An arginine at the end of a helix marked this site, offering both a positive charge and a long side chain to pack against. It belonged to the target, a dual-specificity RNA methyltransferase RlmN N-terminal domain-containing protein from a Gammaproteobacteria bacterium.

Target sequence: MLSAKKQNLLGLSRAKLNTLFNELGEKSFRADQVMKWIHQRGVTDIDAMTDISKSLREILKERTEIRLPKIVEDFPFQRWKLQVDHRS

Starting antibody Fv: VH: EVQLQQSGVELVRAGSSVKMSCKASGYTSKVYAINWVKQRPGQGLEWIGYNIPYNSHATYNEKFKGKTTLTVDKSSNTAYMQLRSLTSEDSAVYFCARGELFFGQSFFDYWGQGTTLTVSS VL: DIQMTQIPSSLSASLGDRVSISCRASQDIGNSLNWYQQKPDGTIKLLIYFASNLQSGVPSRFSGSGSGTDYSLTISNLEQEDIATYFCQQYEGGRSTFGGGTKLEIK

The predicted pose of the binder on its target:
């Protein structure tokens, strides 16, 4: 069986995320909660969103993910952060 | 295999209520809703609404608000549609259909066999 | 509300013919359109989703096309089992609107 594609939450606007939650009958502030976890707290694990119900987290995990973009450009400060792997 | 099994033929009096069922099997995913569709004899398809098992949320076509109540029993994986204050205009075949709500594809990939409702005076 | 206009309402054709059924939306629907087949016994199945994707198990003689407001279902090499009524469906935010249907008969 082919695996289903998962929607990357990181690439969704607040408006699109709100539309998804409205379809599920969720209140509009749920989009704000999820956006805060992703963009302010830097979470990549949906199960860490503890103010989101377990059942809603299961729905989100079935069809969505939080996938960080690949690094395609090398900036001095960003490169320093990404390349600090502490070589011996 | 995914199957939607609908309850049998209903013959009811005008003014009464009826409740029909749609039992889903063959899948466990929570992203699917059960949609309800009306078809009068010789007519097209009319979307009534959907019900989501995970939180029992129902969304209705405005035309059918007040006429219908959509519910679900999660333990039996069975959706229900109740029609109230029946008139001859409610005589139709009623289908249930599975539809995904999240991004991807919002299409009805499996349909029940239909329940025929006849409303008598 | 989005209006869906489906034409023709009925169609008579011969075995082996190529036929097309049209749906027009009152506004751009961004390929959010599906096609269904209802057999004479009343059973309904999905044929095409998202305007042009063929559902698993559907013969390749069925195809969907279009964009914006204008969409078509094409059946090539018409077969006896294709006797049915065909419906388009637009969806938005979980809500659906069906076209009026096209009854196909084989003469």
């Amino acid at each position: 069986m082919l695996s289903a594609k998962k929607q990357n939450l990181l690439g969704l606007s607040r408006a699109k995320l709100n539309t998804l939650f409205n379809e599920l009958g969720e209140k509009s502030f749920r989009a704000d909660q999820v956006m805060k976890w992703i963009h302010q707290r830097g979470v990549t694990d949906i199960d860490a969103m503890t103010d989101i119900s377990k059942s809603l987290r299961e729905i989100l995990k079935e069809r969505t993910e939080i996938r960080l973009p690949k690094i395609v450009e090398d900036f001095p400060f960003q490169r320093w952060k990404l390349q600090v792997d502490h070589r011996s | 295999e995914v199957q939607l099994q609908q309850s049998g033929v209903e013959l009811v009096r005008a003014g009464s209520s009826v409740k029909m069922s749609c039992k889903a099997s063959g899948y466990t995913s929570k992203v699917y809703a059960i949609n309800w569709v009306k078809q009068r004899p010789g007519q097209g398809l009319e979307w009534i609404g959907y019900n989501i098992p995970y939180n029992s949320h129902a969304t209705y076509n405005e035309k059918f608000k007040g006429k219908t109540t959509l519910t679900v029993d999660k333990s039996s994986n069975t959706a229900y549609m109740q029609l109230r204050s029946l008139t001859s205009e409610d005589s139709a075949v009623y289908f249930c259909a599975r539809g995904e709500l999240f991004f991807g594809q919002s299409f009805f990939d499996y349909w029940g066999q239909g329940t025929t409702l006849t409303v008598s005076s | 509300d989005i209006q869906m206009t489906q034409i023709p309402s009925s169609l008579s054709a011969s075995l082996g013919d190529r036929v097309s059924i049209s749906c027009r939306a009152s506004q751009d629907i961004g390929n959010s359109l599906n096609w269904y087949q209802q057999k004479p016994d009343g059973t309904i199945k999905l044929l095409i989703y998202f305007a042009s994707n063929l559902q698993s198990g559907v013969p390749s003689r069925f195809s969907g096309s279009g964009s914006g407001t204008d969409y078509s279902l094409t059946i090539s090499n018409l077969e006896q089992e294709d006797i049915a009524t065909y419906f388009c469906q637009q969806y938005e935010g979980g809500r659906s609107t069906f076209g009026g249907g096209t009854k196909l008969e084989i003469k």

All structures were modelled, so every effect on binding is a prediction rather than a measurement. HC and LC mark the binder's heavy and light chains, each numbered sequentially, and residues without a prefix belong to the target.

At the start, that arginine, R63, formed a salt bridge with HC E100, while HC F102 lay against L20, L24, I59, L60, R63 and T64. CDR-H1 met I59, E62 and R63, and CDR-H2 covered E23 through E26. Each step modified the best design so far, called the parent sequence.

## Step 1

Following HC Y54->R, HC F102->M and LC G94->K, the binder was predicted to bind far more weakly. HC Y54 had hydrogen-bonded to E26 and rested on L24, S55, L56 and I59, while LC G94 had only grazed E23. Removing two aromatic rings from largely hydrophobic surfaces may have been costly, but no reliable pose emerged to show it.

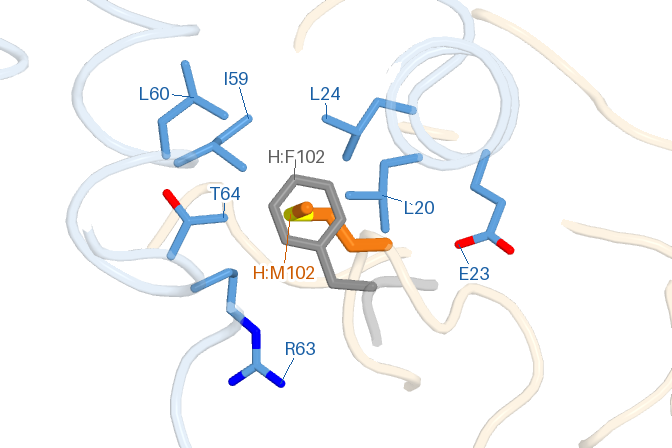
HC F102->M, with the old side chain gray, the new one orange, and target residues including L20, I59 and R63 blue. The close-ups each come from a single predicted structure, whose polar contacts are dashed; a bond that most other predictions lack is treated as absent in the text.

## Step 2

The predicted interface for HC H57->Y, LC Y91->R and LC G94->K was better than that of the parent sequence, and all three changes were carried forward. HC Y57 lay on L24 and G25 as the histidine had. LC K94 reached N22 and E23, plausibly suiting the glutamate's negative charge, while LC R91 made no stable contact. The pose shifted, giving HC N55 a hydrogen bond to E26 but costing HC F102 and HC F103 some packing.

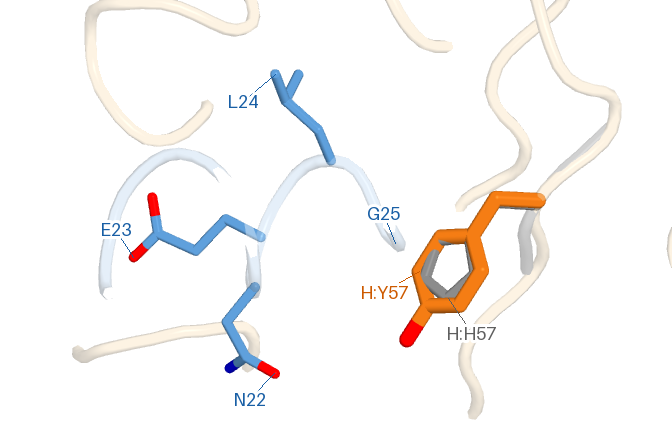
HC H57->Y beside L24 and G25.

## Step 3

Together, HC Y54->Q, HC D109->E and LC Y49->L greatly reduced predicted binding. The variant could not be placed reliably. Only HC Y54 had made substantial contacts, making its loss the likeliest cause: glutamine can donate a hydrogen bond to E26 but has no ring to cover L56 and I59.

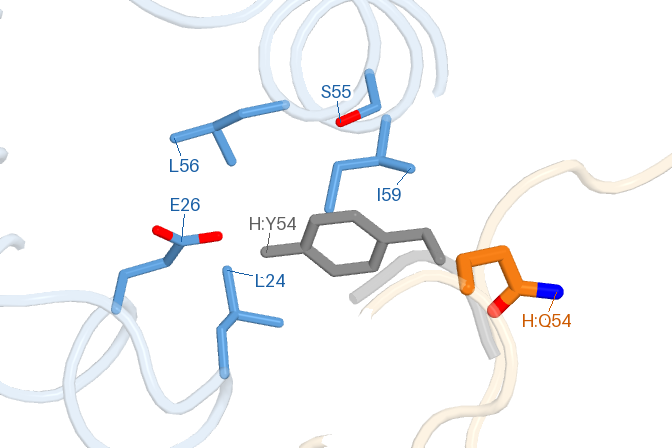
HC Y54->Q laid onto the earlier pose, near E26, L56 and I59.

## Step 4

After HC Y50->H, HC F102->D and HC F107->I, binding was expected to be far weaker. HC Y50 had hydrogen-bonded to the E23 backbone, and HC F107 had touched L2. No convincing pose remained, though a carboxylate at HC 102 would probably be costly to bury among L20, I59 and L60.

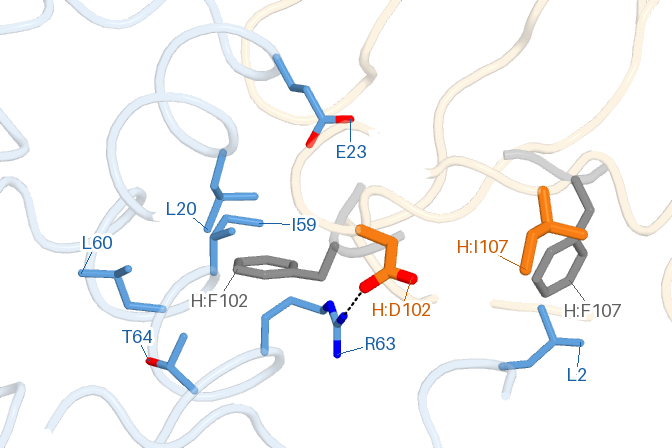
HC F102->D and HC F107->I with L2, L20, I59 and L60.

## Step 5

With HC Y32->F, HC I52->P and LC Y49->F, the computed interface was far worse than the parent's. The two tyrosines had merely brushed R63 and L2, respectively, whereas HC I52 had packed against L24. Proline may have distorted CDR-H2, but the model was too uncertain to tell.

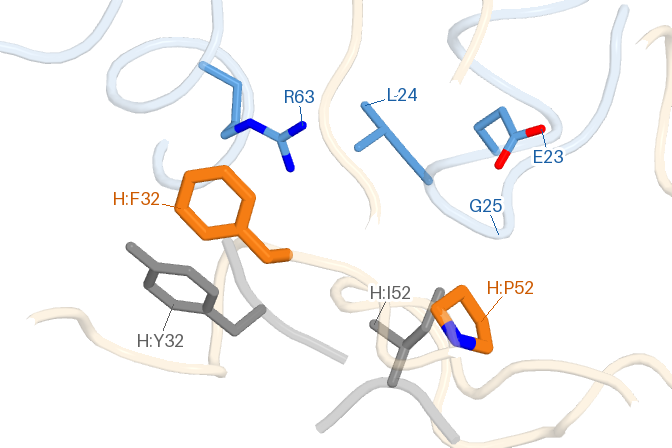
HC I52->P and HC Y32->F with L24 and R63.

## Step 6

Pairing HC Y57->H with HC E100->L sharply reduced modelled binding. The histidine still met L24 and G25, and the leucine still touched R63 but could not form the salt bridge. The pose shifted, separating HC K30 from E58 and HC N55 from E26. These polar losses may have outweighed new CDR-H3 contacts with E23 and L20, and neither change could be blamed alone.

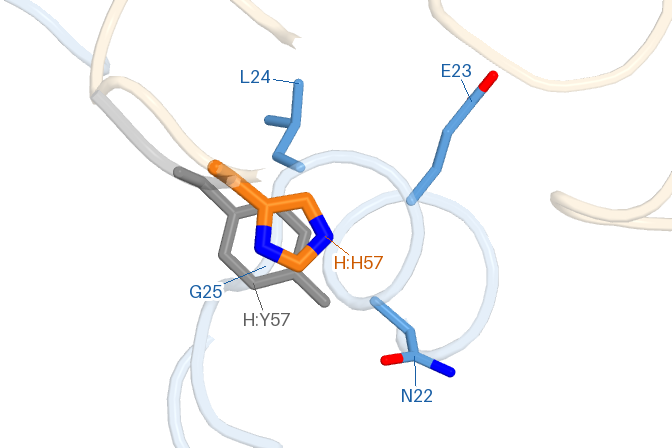
HC Y57->H beside L24 and G25.

## Step 7

Following HC Y50->K, HC Y54->T and HC Y57->L, predicted binding was much weaker. In a different pose, HC K50 formed a salt bridge with E23 and HC T54 hydrogen-bonded to its backbone, while HC L57 only skimmed N22. The new bonds apparently could not replace the tyrosines' packing on L24, G25 and the S55 to I59 stretch.

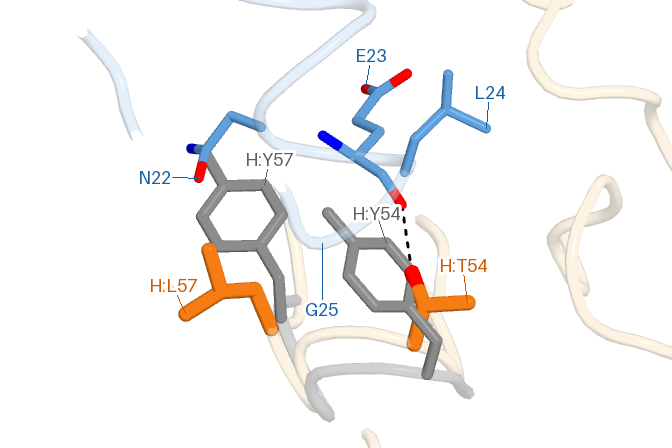
HC Y54->T and HC Y57->L near N22 through G25, with the old binder laid onto the new pose.

## Step 8

The modelled interface for HC Y57->I, HC L101->P and LC F50->I fell far below the parent's. Both HC residues had leaned on L24, while LC F50 had lacked a lasting contact. Proline may have bent CDR-H3 unfavorably, although there was no dependable pose to inspect.

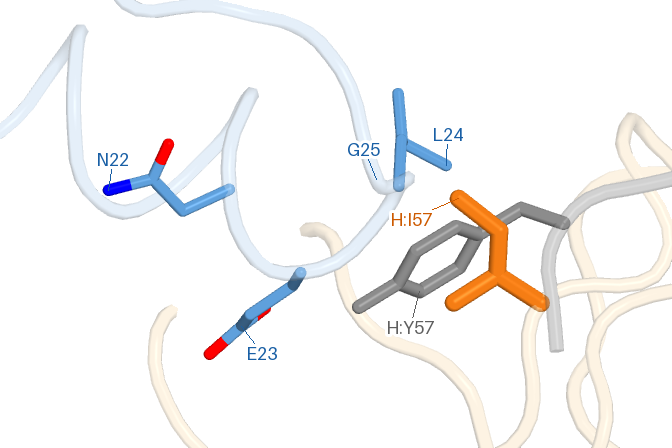
HC Y57->I near E23, L24 and G25.

## Step 9

Combining HC E100->L, HC F102->W and LC G93->N improved predicted binding, and this variant became the parent sequence. As the pose shifted, HC 100 traded its R63 salt bridge for packing on L2 and S3. The larger ring at HC 102 kept R63 but left L20, I59, L60 and T64 for L2 and K5. LC N93 had no stable partner. HC K30 gained I59 and E62, and HC F103 gained Q7, while CDR-H2 lost two contacts.

HC E100->L had also appeared in the unfavorable step 6, so its value probably depended on accompanying residues such as the tryptophan.

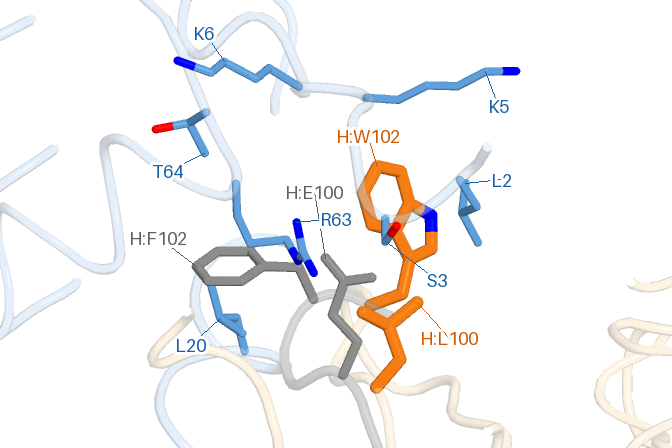
HC F102->W and HC E100->L with L2, S3, K5 and R63.

## Step 10

After HC Y54->I, HC F103->W and HC G104->Y, the binder was expected to bind far more weakly. HC I54 kept S55 and I59 but lost the E26 hydrogen bond. HC F103 had nestled among Q7, L12, K16, L20, R63 and T64, whereas tryptophan scarcely reached R63. Both backbone hydrogen bonds from HC 103 and HC 104 to T19 vanished, suggesting that the bulkier loop no longer fitted.

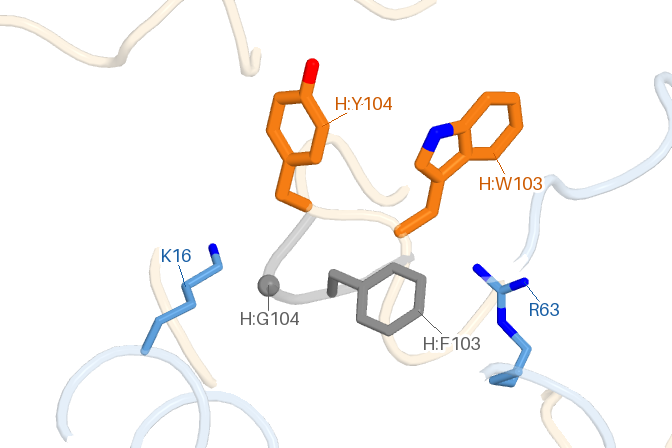
HC F103->W and HC G104->Y near K16 and R63, with the old binder laid onto the new pose.

## Step 11

For HC S29->N, HC V31->D and HC G104->R, the predicted interface was far worse than the parent's. No trustworthy pose was found. HC S29 and HC V31 had both hydrogen-bonded to E62, which an aspartate might repel. Replacing glycine at HC 104 may also have hindered the backbone shape that reached T19.

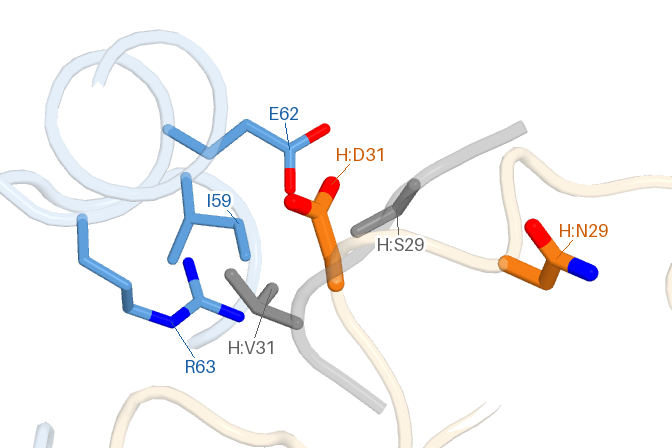
HC V31->D and HC S29->N laid onto the earlier pose, beside I59, E62 and R63.

## Step 12

The changes HC Y57->N, HC L101->V and LC F50->N greatly lowered computed binding. The asparagines lost the aromatic contacts with L24 and G25 and with L2, respectively. HC V101 kept E23 but lost L24 and the backbone hydrogen bond to R63. The smaller side chains apparently covered too little surface, despite some new packing by HC Y54 and HC L100.

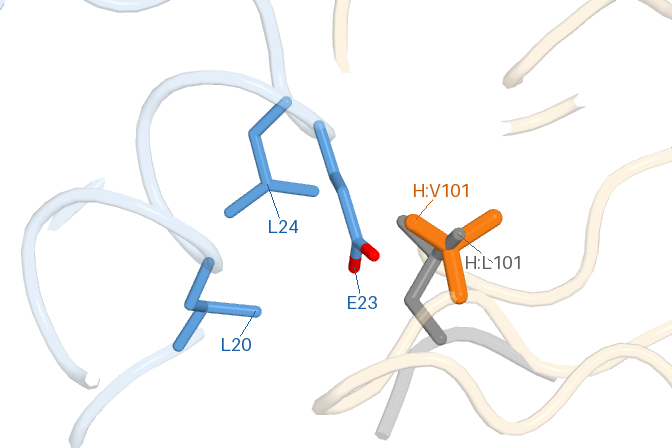
HC L101->V beside L20, E23 and L24.

## Step 13

Following HC N55->D and HC Y57->N, modelled binding was far weaker. HC N55 had hydrogen-bonded to the L24 backbone, and HC Y57 had covered L24 and G25. The pose was unresolved, but losing a hydrogen-bond donor and a ring while adding negative charge near E26 could explain the result.

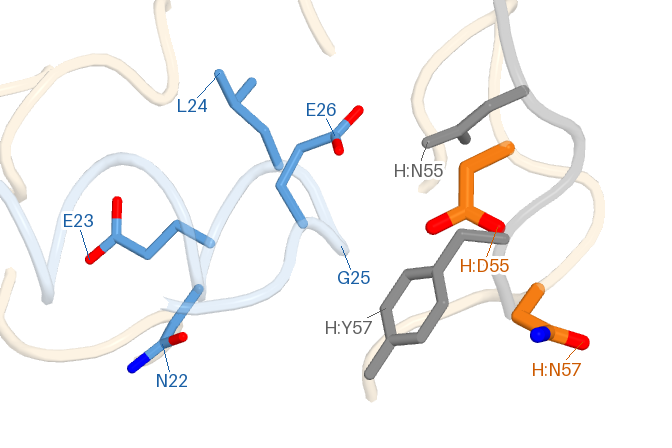
HC Y57->N and HC N55->D with L24, G25 and E26.

## Step 14

The computed interface for HC L101->V and LC Y49->L was much poorer than the parent's. Valine retained E23 and L24 but again lost the backbone bond to R63. LC L49 no longer held L2, and HC L100 came away from L2 and S3, suggesting a looser grip on the target's N-terminus.

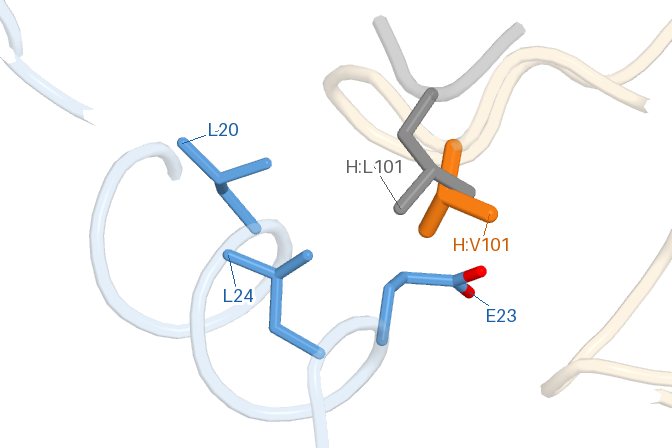
HC L101->V with L20, E23 and L24.

## Step 15

Introducing HC L101->A and HC F107->L cut predicted binding steeply. HC L107 still met L2, but alanine only grazed L20 and E23, losing L24 and the R63 bond. HC W102 picked up L20, F21 and L24, perhaps filling vacated space, while CDR-H1 lost contacts with I59 and E62.

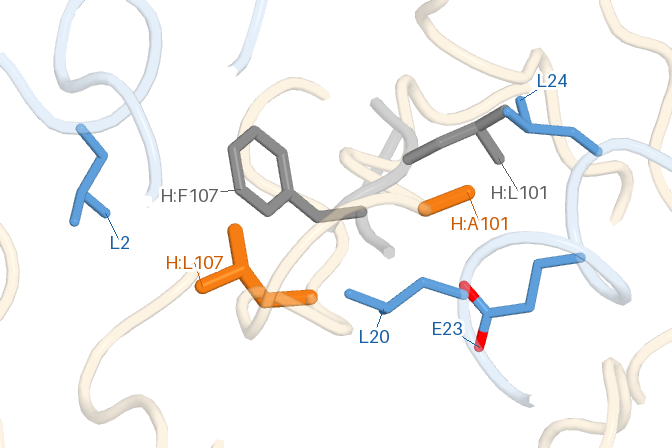
HC L101->A and HC F107->L near L2, L20, E23 and L24.

## Step 16

After HC W102->F and LC R91->Y, the binder was predicted to bind far more weakly. No credible pose remained. The tryptophan had touched L2, K5 and R63, and LC R91 had by now formed a salt bridge with E23, which tyrosine cannot make. Both changes restored starting residues, so the shifted interface had presumably come to rely on one or both replacements.

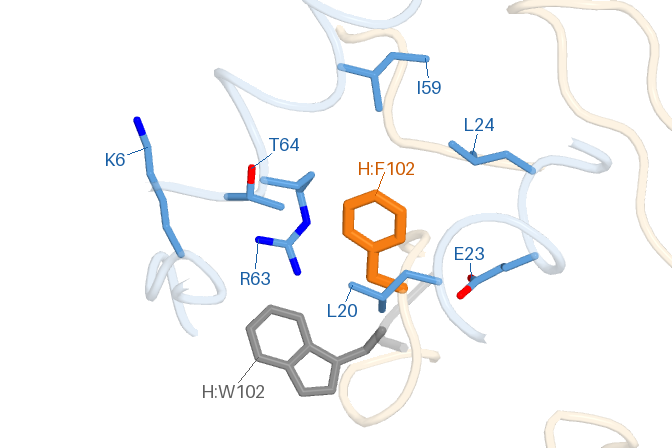
HC W102->F with L20, L24, I59 and R63.

## Step 17

The predicted interface for HC S56->G and HC Q105->K was better than the parent's, and both changes were kept. Their own contacts did not explain this, since HC 56 still had no stable partner and HC 105 still only brushed E23. Elsewhere, HC K30 gained S55, HC W102 gained Q7 and LC N93 made a backbone hydrogen bond to E23, while HC L100 lost L2. Backbone freedom or attraction between the lysine and E23 may have helped.

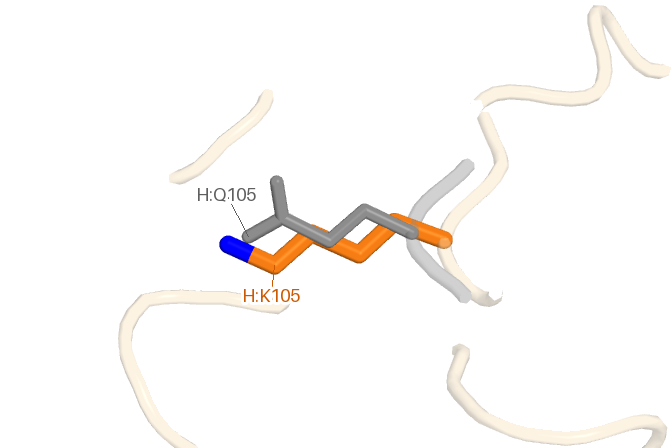
HC Q105->K, with no target residue close enough to be drawn.

## The resulting design

Step 17 gave the best design overall, with a confidently modelled interface and far better predicted binding than the start. It carried HC S56->G, HC H57->Y, HC E100->L, HC F102->W, HC Q105->K, LC Y91->R, LC G93->N and LC G94->K.

Final sequence: VH: EVQLQQSGVELVRAGSSVKMSCKASGYTSKVYAINWVKQRPGQGLEWIGYNIPYNGYATYNEKFKGKTTLTVDKSSNTAYMQLRSLTSEDSAVYFCARGLLWFGKSFFDYWGQGTTLTVSS VL: DIQMTQIPSSLSASLGDRVSISCRASQDIGNSLNWYQQKPDGTIKLLIYFASNLQSGVPSRFSGSGSGTDYSLTISNLEQEDIATYFCQQRENKRSTFGGGTKLEIK

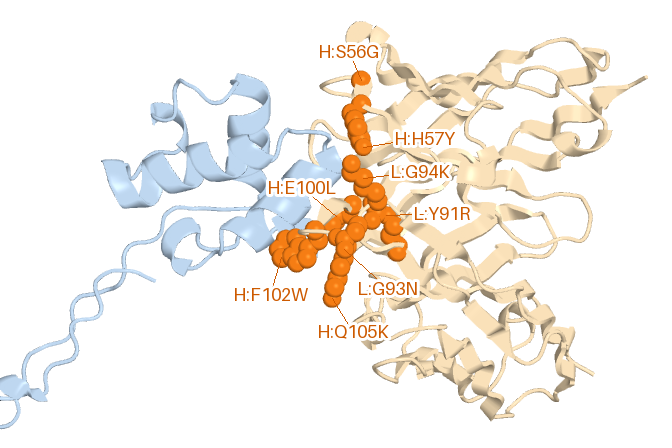
The final complex, with the target pale blue, the binder pale orange and side chains that differ from the start as orange spheres.

Because changes always came in groups, preferences at single positions remained inferences. The predictions favored a hydrophobic CDR-H3, with HC L100 on S3 and R63, HC L101 on L24, HC W102 spanning the N-terminus and R63, and HC F103 against K16 and L20. Glycine at HC 104 suited the backbone approach to T19, and the rings of HC F107, LC Y49 and LC F50 gathered around L2.

Along E23 to E26, they favored tyrosines at HC 50, 54 and 57 for packing or hydrogen bonding, supported by HC I52 and HC N55. Positive LC R91 and LC K94 suited E23, while HC S29, HC K30 and HC V31 supplied a hydroxyl for E62, a positive charge for E58 and a small hydrophobic group for I59.

The predictions went against variants that shortened HC L101, enlarged HC F103 and HC G104, removed interface rings, put proline at HC 52 or 101, or placed aspartate at HC 31, 55 or 102.